An exposed stretch of β-strands and neighbouring loops poses an awkward chemical problem when hydrophobic side chains sit among charged and polar ones: a binder has to cover the greasy parts without stranding a polar group away from both water and a partner. That was the situation at this site on a DUF6916 domain-containing protein, and the binder was a nanobody (VHH).

Target sequence: MLDTLNYEELAAQVNTKFLVTEMADPFELELIEATERRITPSQEVFSLIFLGPKDLLLPQRMYQLAHARLGDGVLFLVPIEHSETGVKYEAAFNRLINPADFKRD

Starting nanobody: QVQLVETGGGLVQPGGSLRLSCAASGFDISKRIFGWARQVPGKGLEWVSYIFRNGDTMYQDSVKGRFTISRDNAKSTVYLQMNSLKPEDTAVYYCATQEHDRRRGRTDTSWGQGTQVTVSS

In silico complex, binder last:
């Protein structure tokens, strides 16, 4: 699942295309950046930046995506910039790494 | 404290115009993305328009050419000019802004309380 892959797996796919699979017509996003990962004692934080068409807006929400190597998953996309090259979207990751706050059965 | 207050809604006949205002306080509006969303009777919440930090705007297809989003940084106000109104534009309109906290990995959306727009003869 895209939302559970580690940072290295995601960052290796910068400059590759993801499909928004819930659209009737093909809608491609290009992963153009994985931001520098920040690790604290309790969190791993980074973002994926996607570039989509300049003339079509994905409003902020959860989107079903597919990637040829990484598989499928749902990401929350937020439009963050518009330019002549397209619309940039951010998928922010904030992963808890504190065992006391993240208990398993 | 981010606060957004919408005004300018009301009852208007088809073909009429309204201008919605979103007064913002507690932050620098030039550094944020703003949007208008609406709750149409019988439908879920839908985004209508965005204005990006660089001033670029985007619109839902159903309102292109009729609606214009703008902002006045000096007045800390975002506007939605609505022309050629149709009965299907009847909705509660919400102003919203997004703050992305990269340190916490969160996008926080702040909403106003909404203003009713009714288009009816």
């Amino acid at each position: 699942m895209l939302d559970t892959l580690n940072y290295e797996e995601l960052a290796a796919q910068v400059n590759t295309k993801f499909l928004v699979t819930e659209m009737a017509d093909p809608f491609e996003l290009e992963l153009i950046e994985a931001t520098e990962r920040r690790i604290t004692p309790s969190q791993e934080v980074f973002s994926l930046i996607f570039l989509g068409p300049k003339d079509l807006l994905l409003p902020q929400r959860m989107y079903q995506l597919a990637h040829a190597r990484l598989g499928d998953g749902v990401l929350f996309l937020v439009p963050i910039e518009h330019s002549e090259t397209g619309v940039k979207y951010e998928a922010a990751f904030n992963r808890l790494i504190n065992p006391a706050d993240f208990k398993r059965d | 404290q981010v606060q957004l207050v919408e005004t300018g809604g009301g009852l208007v006949q088809p073909g009429g115009s309204l201008r919605l205002s979103c007064a913002a306080s507690g932050f620098d509006i030039s550094k944020r993305i703003f949007g208008w969303a609406r709750q149409v009777p019988g439908k879920g919440l839908e985004w209508v328009s965005y204005i990006f930090r660089n001033g670029d705007t985007m619109y839902q297809d159903s309102v292109k050419g009729r609606f214009t989003i703008s902002r006045d940084n000096a007045k800390s106000t975002v506007y939605l000019q609505m022309n050629s109104l149709k009965p299907e534009d009847t909705a509660v309109y919400y102003c919203a802004t997004q703050e992305h906290d990269r340190r916490r990995g969160r996008t926080d959306t702040s909403w106003g309380q909404g203003t009713q727009v009714t288009v009816s003869s």

The structures were all models, and the effects on binding were predicted from them, not measured. Numbering runs sequentially along each chain and follows no antibody scheme. Each round was built on and compared with the baseline, meaning the best design up to that point.

Round 1 tried Y50L/N54A/M58N, which underperformed the starting design in silico. In the binder's CDR2, Tyr50 had rested on target Leu57 and Pro79 and hydrogen-bonded to the Gln60 backbone. Binder Asn54 had bonded to the backbone of target His82, while Met58 lay against target Asp55, Leu56, Leu57, His82 and Val87. The variant had no reliable pose. Removing two hydrogen-bonding groups and making a packing residue polar could all have hurt, but their effects could not be separated.

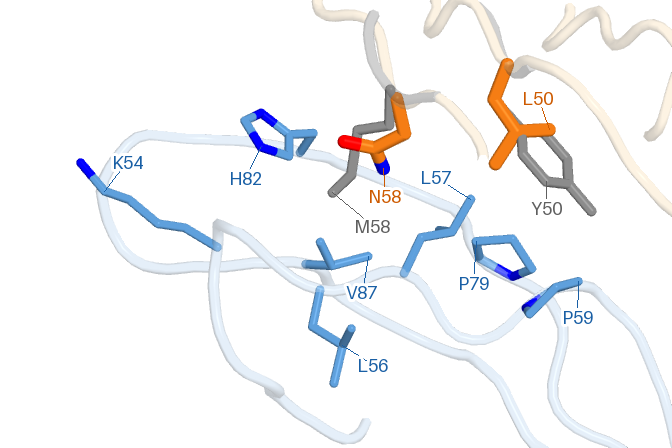
M58N and Y50L on the earlier pose near target Leu57, Pro79 and His82, with old side chains gray, new ones orange and target residues blue. Each close-up shows one of several predicted models, with close polar atoms joined by dashes; some don't hold up in repeat predictions, and the text doesn't count them.

With R102Q in round 2, the modelled interaction got weaker. Arg102, in the binder's CDR3, had only grazed target Thr35, yet the glutamine variant could not be placed with confidence. So faint a contact did not explain the loss, although the missing positive charge may have mattered.

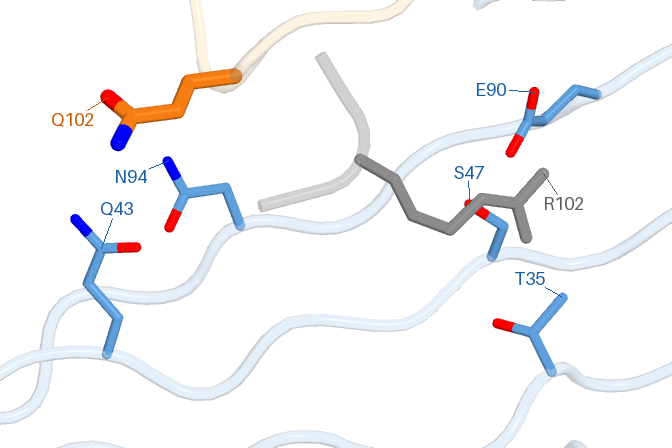
R102Q laid onto the earlier pose, with target Thr35, Ser47 and Glu90.

Round 3 combined Y50L/M58F/H100L and underperformed in silico. Besides altering the two CDR2 packing residues, it replaced CDR3 His100, which had leaned on target Glu90 and hydrogen-bonded to it. No dependable pose emerged. Leucine cannot supply either lost hydrogen bond and phenylalanine is less adaptable than methionine, but no single substitution could be blamed.

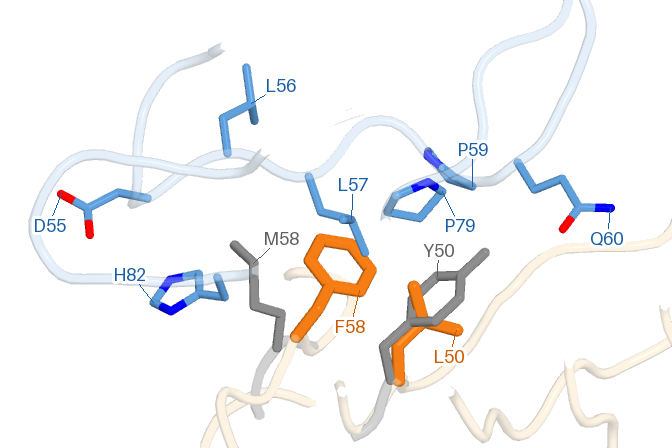
M58F and Y50L on the earlier pose, near target Leu57, Gln60, Pro79 and His82.

In round 4, G105A made the modelled interaction stronger. CDR3 Gly105 had merely brushed target Val45, Ala92, Phe93 and Asn94, whereas alanine packed against target Phe46. The added methyl group probably filled a little space on this strand, and alanine's more restricted backbone may also have steadied the loop. G105A was carried into the new baseline.

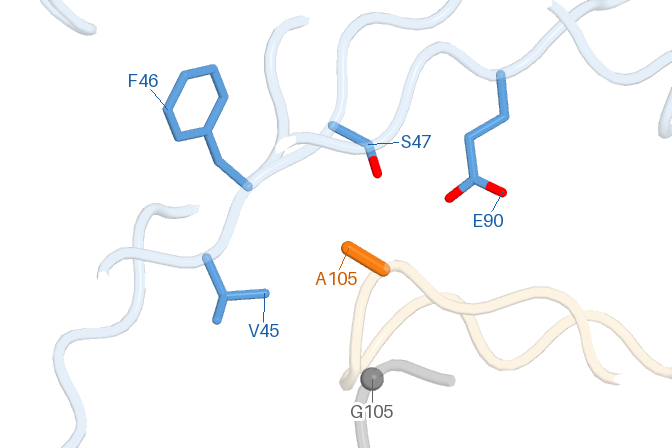
G105A with the old binder laid onto the new pose, beside target Val45, Phe46, Ser47 and Glu90.

Round 5 added I33M/M58L/H100S, and the result underperformed that baseline by a wide margin in silico. CDR1 Ile33 and CDR3 His100 had both been touching target Ile80, with the histidine still bonded to Glu90. The variant lacked a trustworthy pose. Disturbing the cover over Ile80 while swapping the binder's flexible Met58 for a branched residue plausibly spoiled the fit in two places.

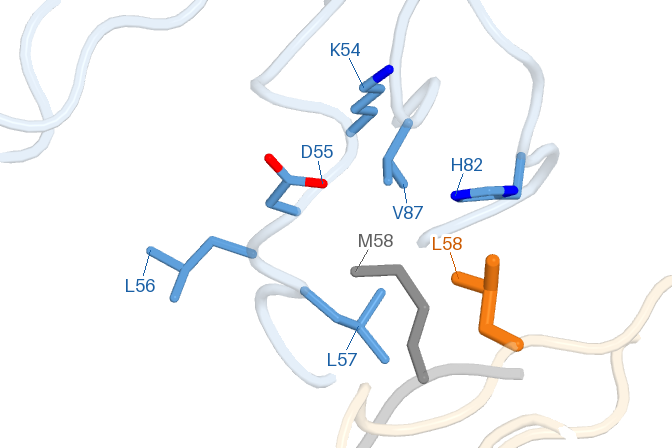
M58L among target Asp55, Leu56, Leu57, His82 and Val87.

D56G, in round 6, left the modelled interaction much weaker. CDR2 Asp56 had both hydrogen-bonded to target His82 and packed against it. Glycine has no side chain for either job and may have loosened the CDR2 turn as well; the model settled on no convincing arrangement.

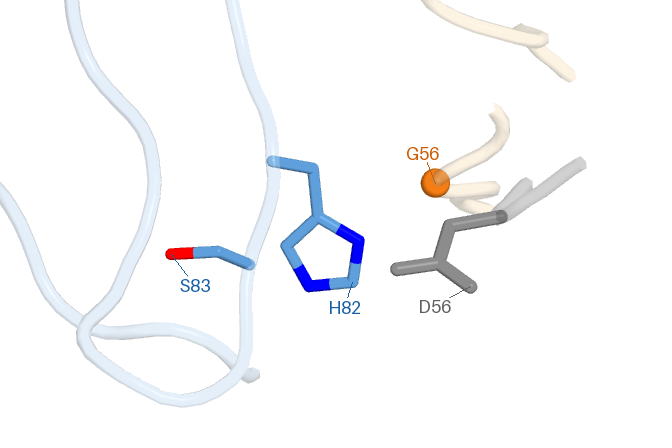
D56G beside target His82 and Ser83.

Round 7 tested I33L/R102K/T107N, which underperformed heavily in silico. In the baseline, binder Ile33 sat on target Ile80, Arg102 now formed a salt bridge with target Glu33, and CDR3 Thr107 hydrogen-bonded to target Glu90. Each substitution kept the broad chemical class, yet the pose became uncertain. Shape and reach apparently mattered somewhere among the three.

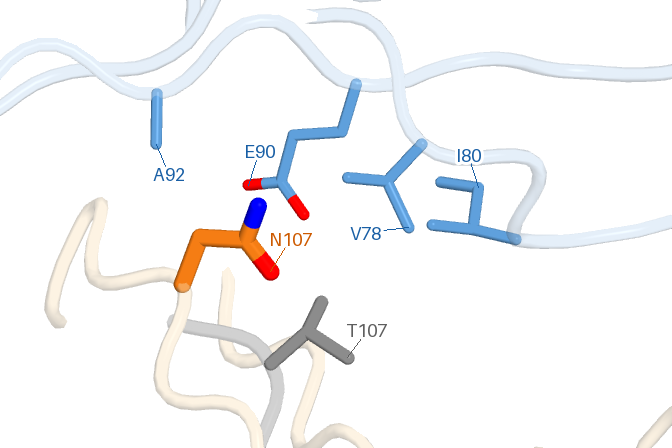
T107N near target Val78, Ile80, Glu90 and Ala92.

After N54F in round 8, the modelled interaction was far weaker. The binder's small Asn54 amide had been bonded to the backbone of target His82. A phenyl ring cannot replace that bond and needs more room, which may be why no secure pose was found.

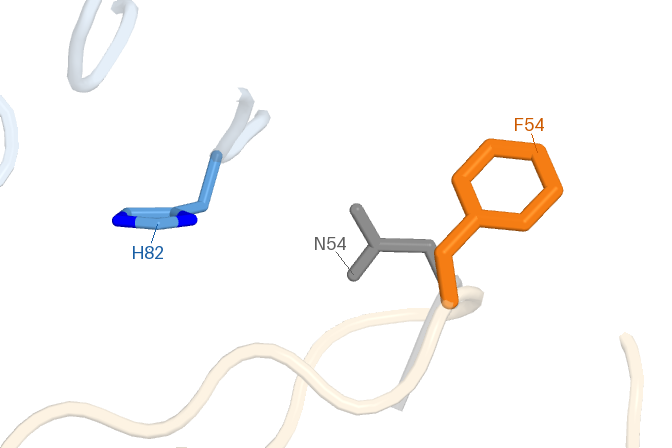
N54F laid onto the earlier pose next to target His82.

Round 9, Y59P, underperformed in silico. CDR2 Tyr59 had only skimmed target Leu57, and proline made no lasting contact. However, the neighbouring binder Met58 lost its packing with target Val87. Proline removes a backbone NH and constrains the chain, so the cost may have come indirectly, through the shape of the binder's strand.

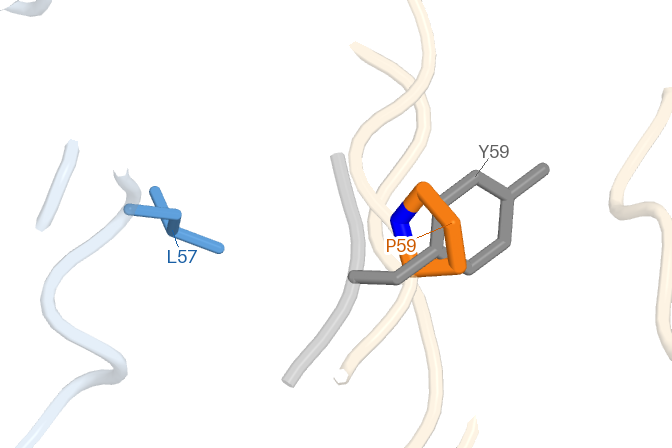
Y59P near target Leu57.

For N54L in round 10, the modelled interaction got much weaker. Leucine is close to asparagine in size, but its side chain cannot bond to the target His82 backbone, and the variant could not be positioned reliably. This suggested that bulk alone had not been the trouble with phenylalanine.

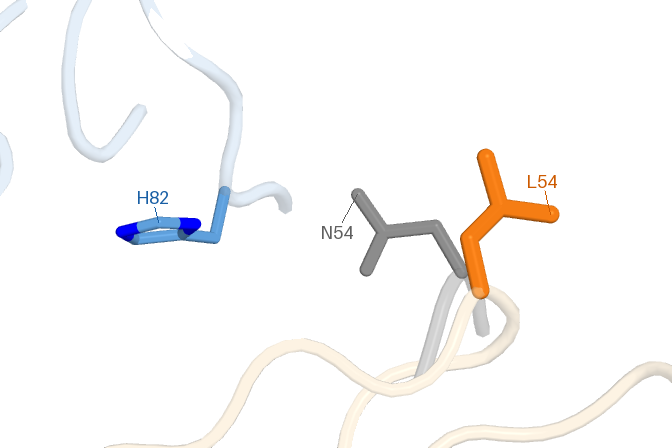
N54L on the earlier pose, alongside target His82.

Round 11 brought D56F/M58A/R102P and underperformed severely in silico. The substitutions removed the binder's side-chain hydrogen-bond partner for target His82 at position 56, most of the methionine that covered the target's Asp55 to Leu57 loop, and the charge paired with target Glu33. Any of these could have contributed, and there was no credible pose to inspect.

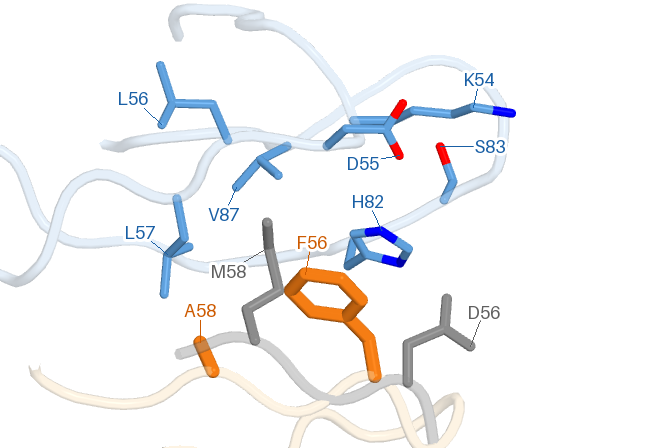
M58A and D56F with target Asp55, Leu57, His82 and Val87.

Round 12 applied R102Q to the Ala105 baseline, and the modelled interaction became far weaker. Again the pose was unresolved. This time the binder's arginine had a salt bridge with target Glu33 to lose, which neutral glutamine cannot reproduce. That may explain why the same substitution cost more than in round 2: a residue's value depends on the design around it.

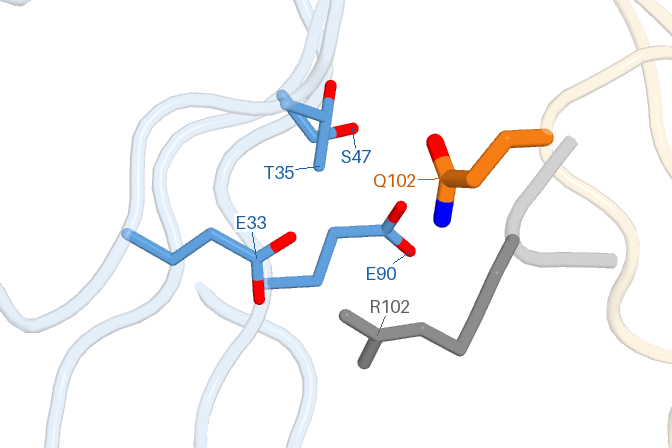
R102Q laid onto the earlier pose, with target Glu33, Thr35, Ser47 and Glu90.

N54H followed in round 13 and greatly underperformed in silico. Histidine can form hydrogen bonds, yet it too gave no well-defined complex. Taken with phenylalanine and leucine, it implied that reaching the target His82 backbone called for asparagine's particular geometry as well as its polarity.

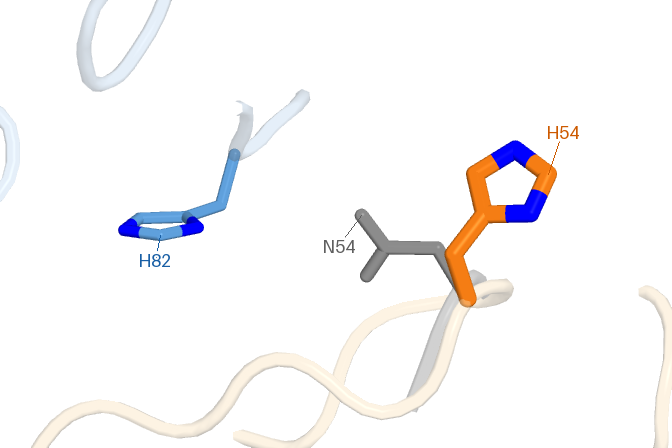
N54H on the earlier pose, near target His82.

In round 14, R53K made the modelled interaction much stronger. CDR2 Arg53 had formed a salt bridge with target Glu81 in the starting design, but in the baseline it only brushed Ile80 and Glu81. Lysine held no steady contact at all. Elsewhere, binder framework Lys64 gained a hydrogen bond to the target Asp55 backbone and Arg102 gained packing with target Ile49, while Met58 lost target Val87. Dropping the broad guanidinium group may have let the binder settle differently, though lysine's own contacts did not explain the gain. The baseline became R53K/G105A.

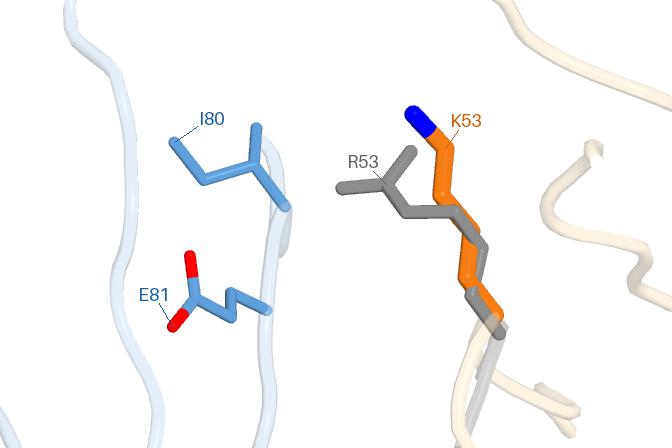
R53K beside target Ile80 and Glu81.

Round 15 tried D56S, which underperformed this baseline by a large margin in silico. Serine kept both the hydrogen bond and the packing with target His82, and binder Met58 even regained target Val87. The contacts therefore did not account for the result. Since glycine had also fared poorly, aspartate's charge or its influence on the turn may have mattered.

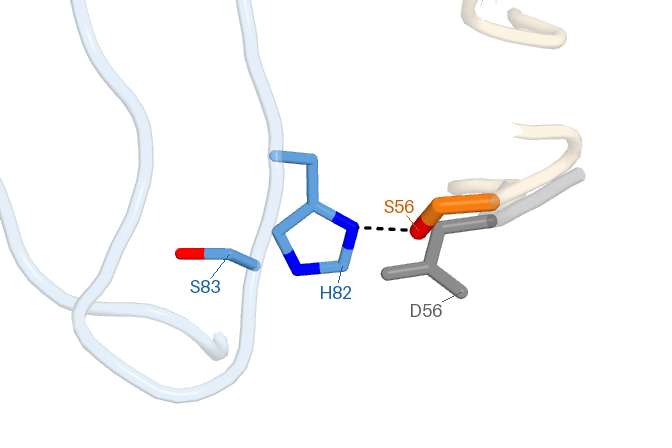
D56S with target His82 and Ser83.

With F52Q in round 16, the modelled interaction weakened sharply. CDR2 Phe52 had lain along target Pro79, Ile80, Glu81 and His82. The variant adopted a different pose, with glutamine against target Arg61 and Met62 and bonded to the Met62 backbone. The ring had probably helped hold the original orientation, and a new hydrogen bond did not compensate.

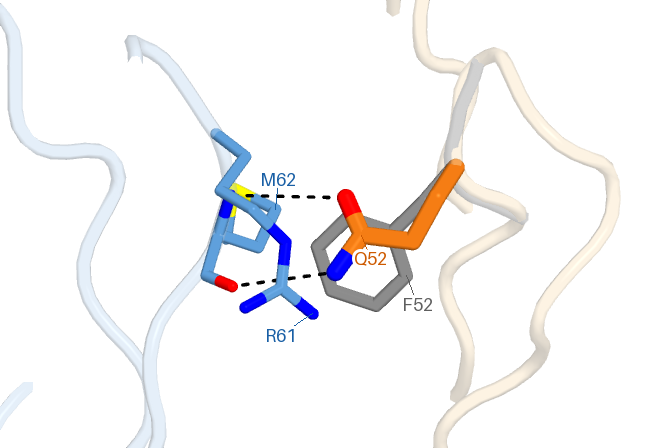
F52Q with the old binder laid onto the new pose, near target Arg61 and Met62.

F52L, in round 17, underperformed heavily in silico. Leucine kept the position hydrophobic but yielded no confident placement. Together with the glutamine result, this suggested that the target strand from Pro79 to His82 was better matched by a broad, flat ring.

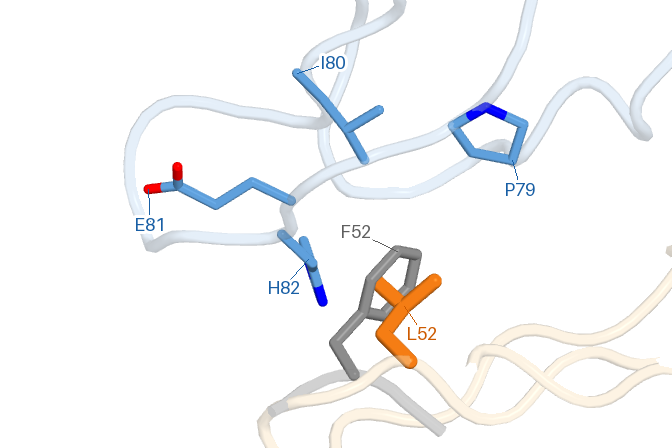
F52L against target Pro79, Ile80, Glu81 and His82.

Round 18 introduced M58D, and the modelled interaction got far weaker. Binder Met58 had been covering target Asp55, Leu56, Leu57 and His82. Aspartate would put a short, charged group beside two leucines and another carboxylate, a likely mismatch, although the variant's pose was too uncertain to confirm it.

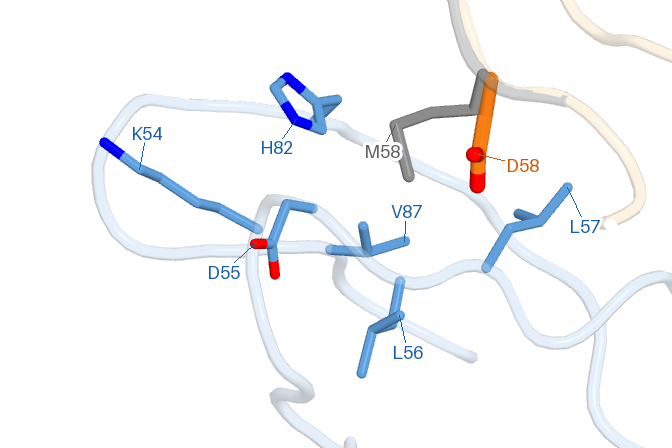
M58D on the earlier pose, among target Asp55, Leu56, Leu57 and His82.

Round 19 combined F34N/Q98E/R103D and outperformed the baseline in silico. CDR1 position 34 had no steady target contact before or after. In CDR3, Glu98 kept the hydrogen bond that glutamine had made to target Gln60. Arg103 had grazed target Arg38 and Val45, and Asp103 grazed only Arg38. Binder Tyr50 gained a further hydrogen bond to target Gln60, while the binder's own Gln60 lost its packing with target Pro59. Reversing the charge near Arg38 may have eased repulsion, but no substitution was tested alone. All three were carried forward.

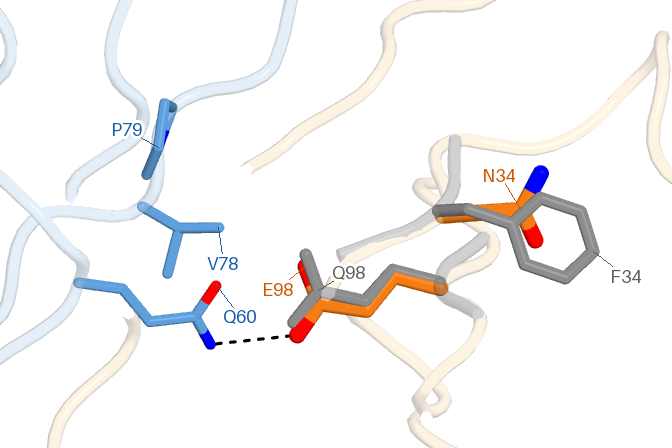
Q98E and F34N with target Gln60, Val78 and Pro79.

The best design overall was F34N/R53K/Q98E/R103D/G105A, which far outperformed the starting nanobody in silico and had a confidently predicted interface.

Final sequence: QVQLVETGGGLVQPGGSLRLSCAASGFDISKRINGWARQVPGKGLEWVSYIFKNGDTMYQDSVKGRFTISRDNAKSTVYLQMNSLKPEDTAVYYCATEEHDRDRARTDTSWGQGTQVTVSS

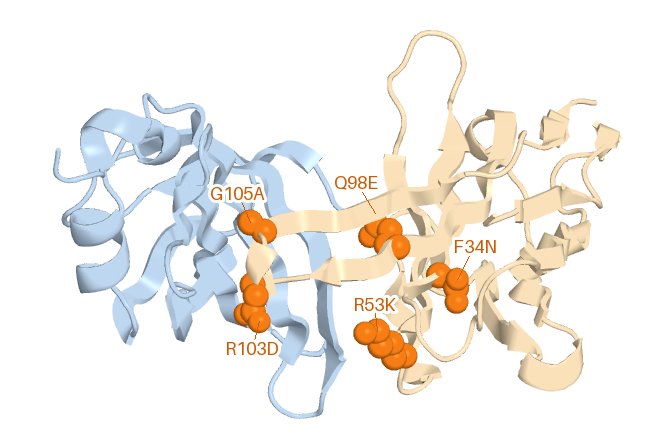
The whole final complex, with the target pale blue, the binder pale orange and side chains that differ from the start as orange spheres.

For this target, the predictions favored keeping the CDR2 core: Tyr50 against target Leu57, Pro79 and Gln60, an aromatic Phe52 along Pro79 to His82, Asn54 and Asp56 as polar partners for target His82, and a long, flexible Met58 over the target's leucine-bearing loop. The case for Tyr50 rested on contacts and combined substitutions, as did that for binder Ile33 and His100 around target Ile80.

In CDR3, they favored Arg102 opposite target Glu33, a small Ala105 against target Phe46 and Ala92, and a hydrogen-bond partner at 98 for target Gln60. Lysine was preferred to arginine at binder position 53, while Asn34, Glu98 and Asp103 were supported only as a set. Binder Arg104 remained close to the like charge of target Arg38, an untested possible liability. The predictions argued against losing the ring at binder position 52, replacing Asn54 or Asp56 even with the polar residues tried, putting an acid at 58 or proline at 59, and neutralizing Arg102.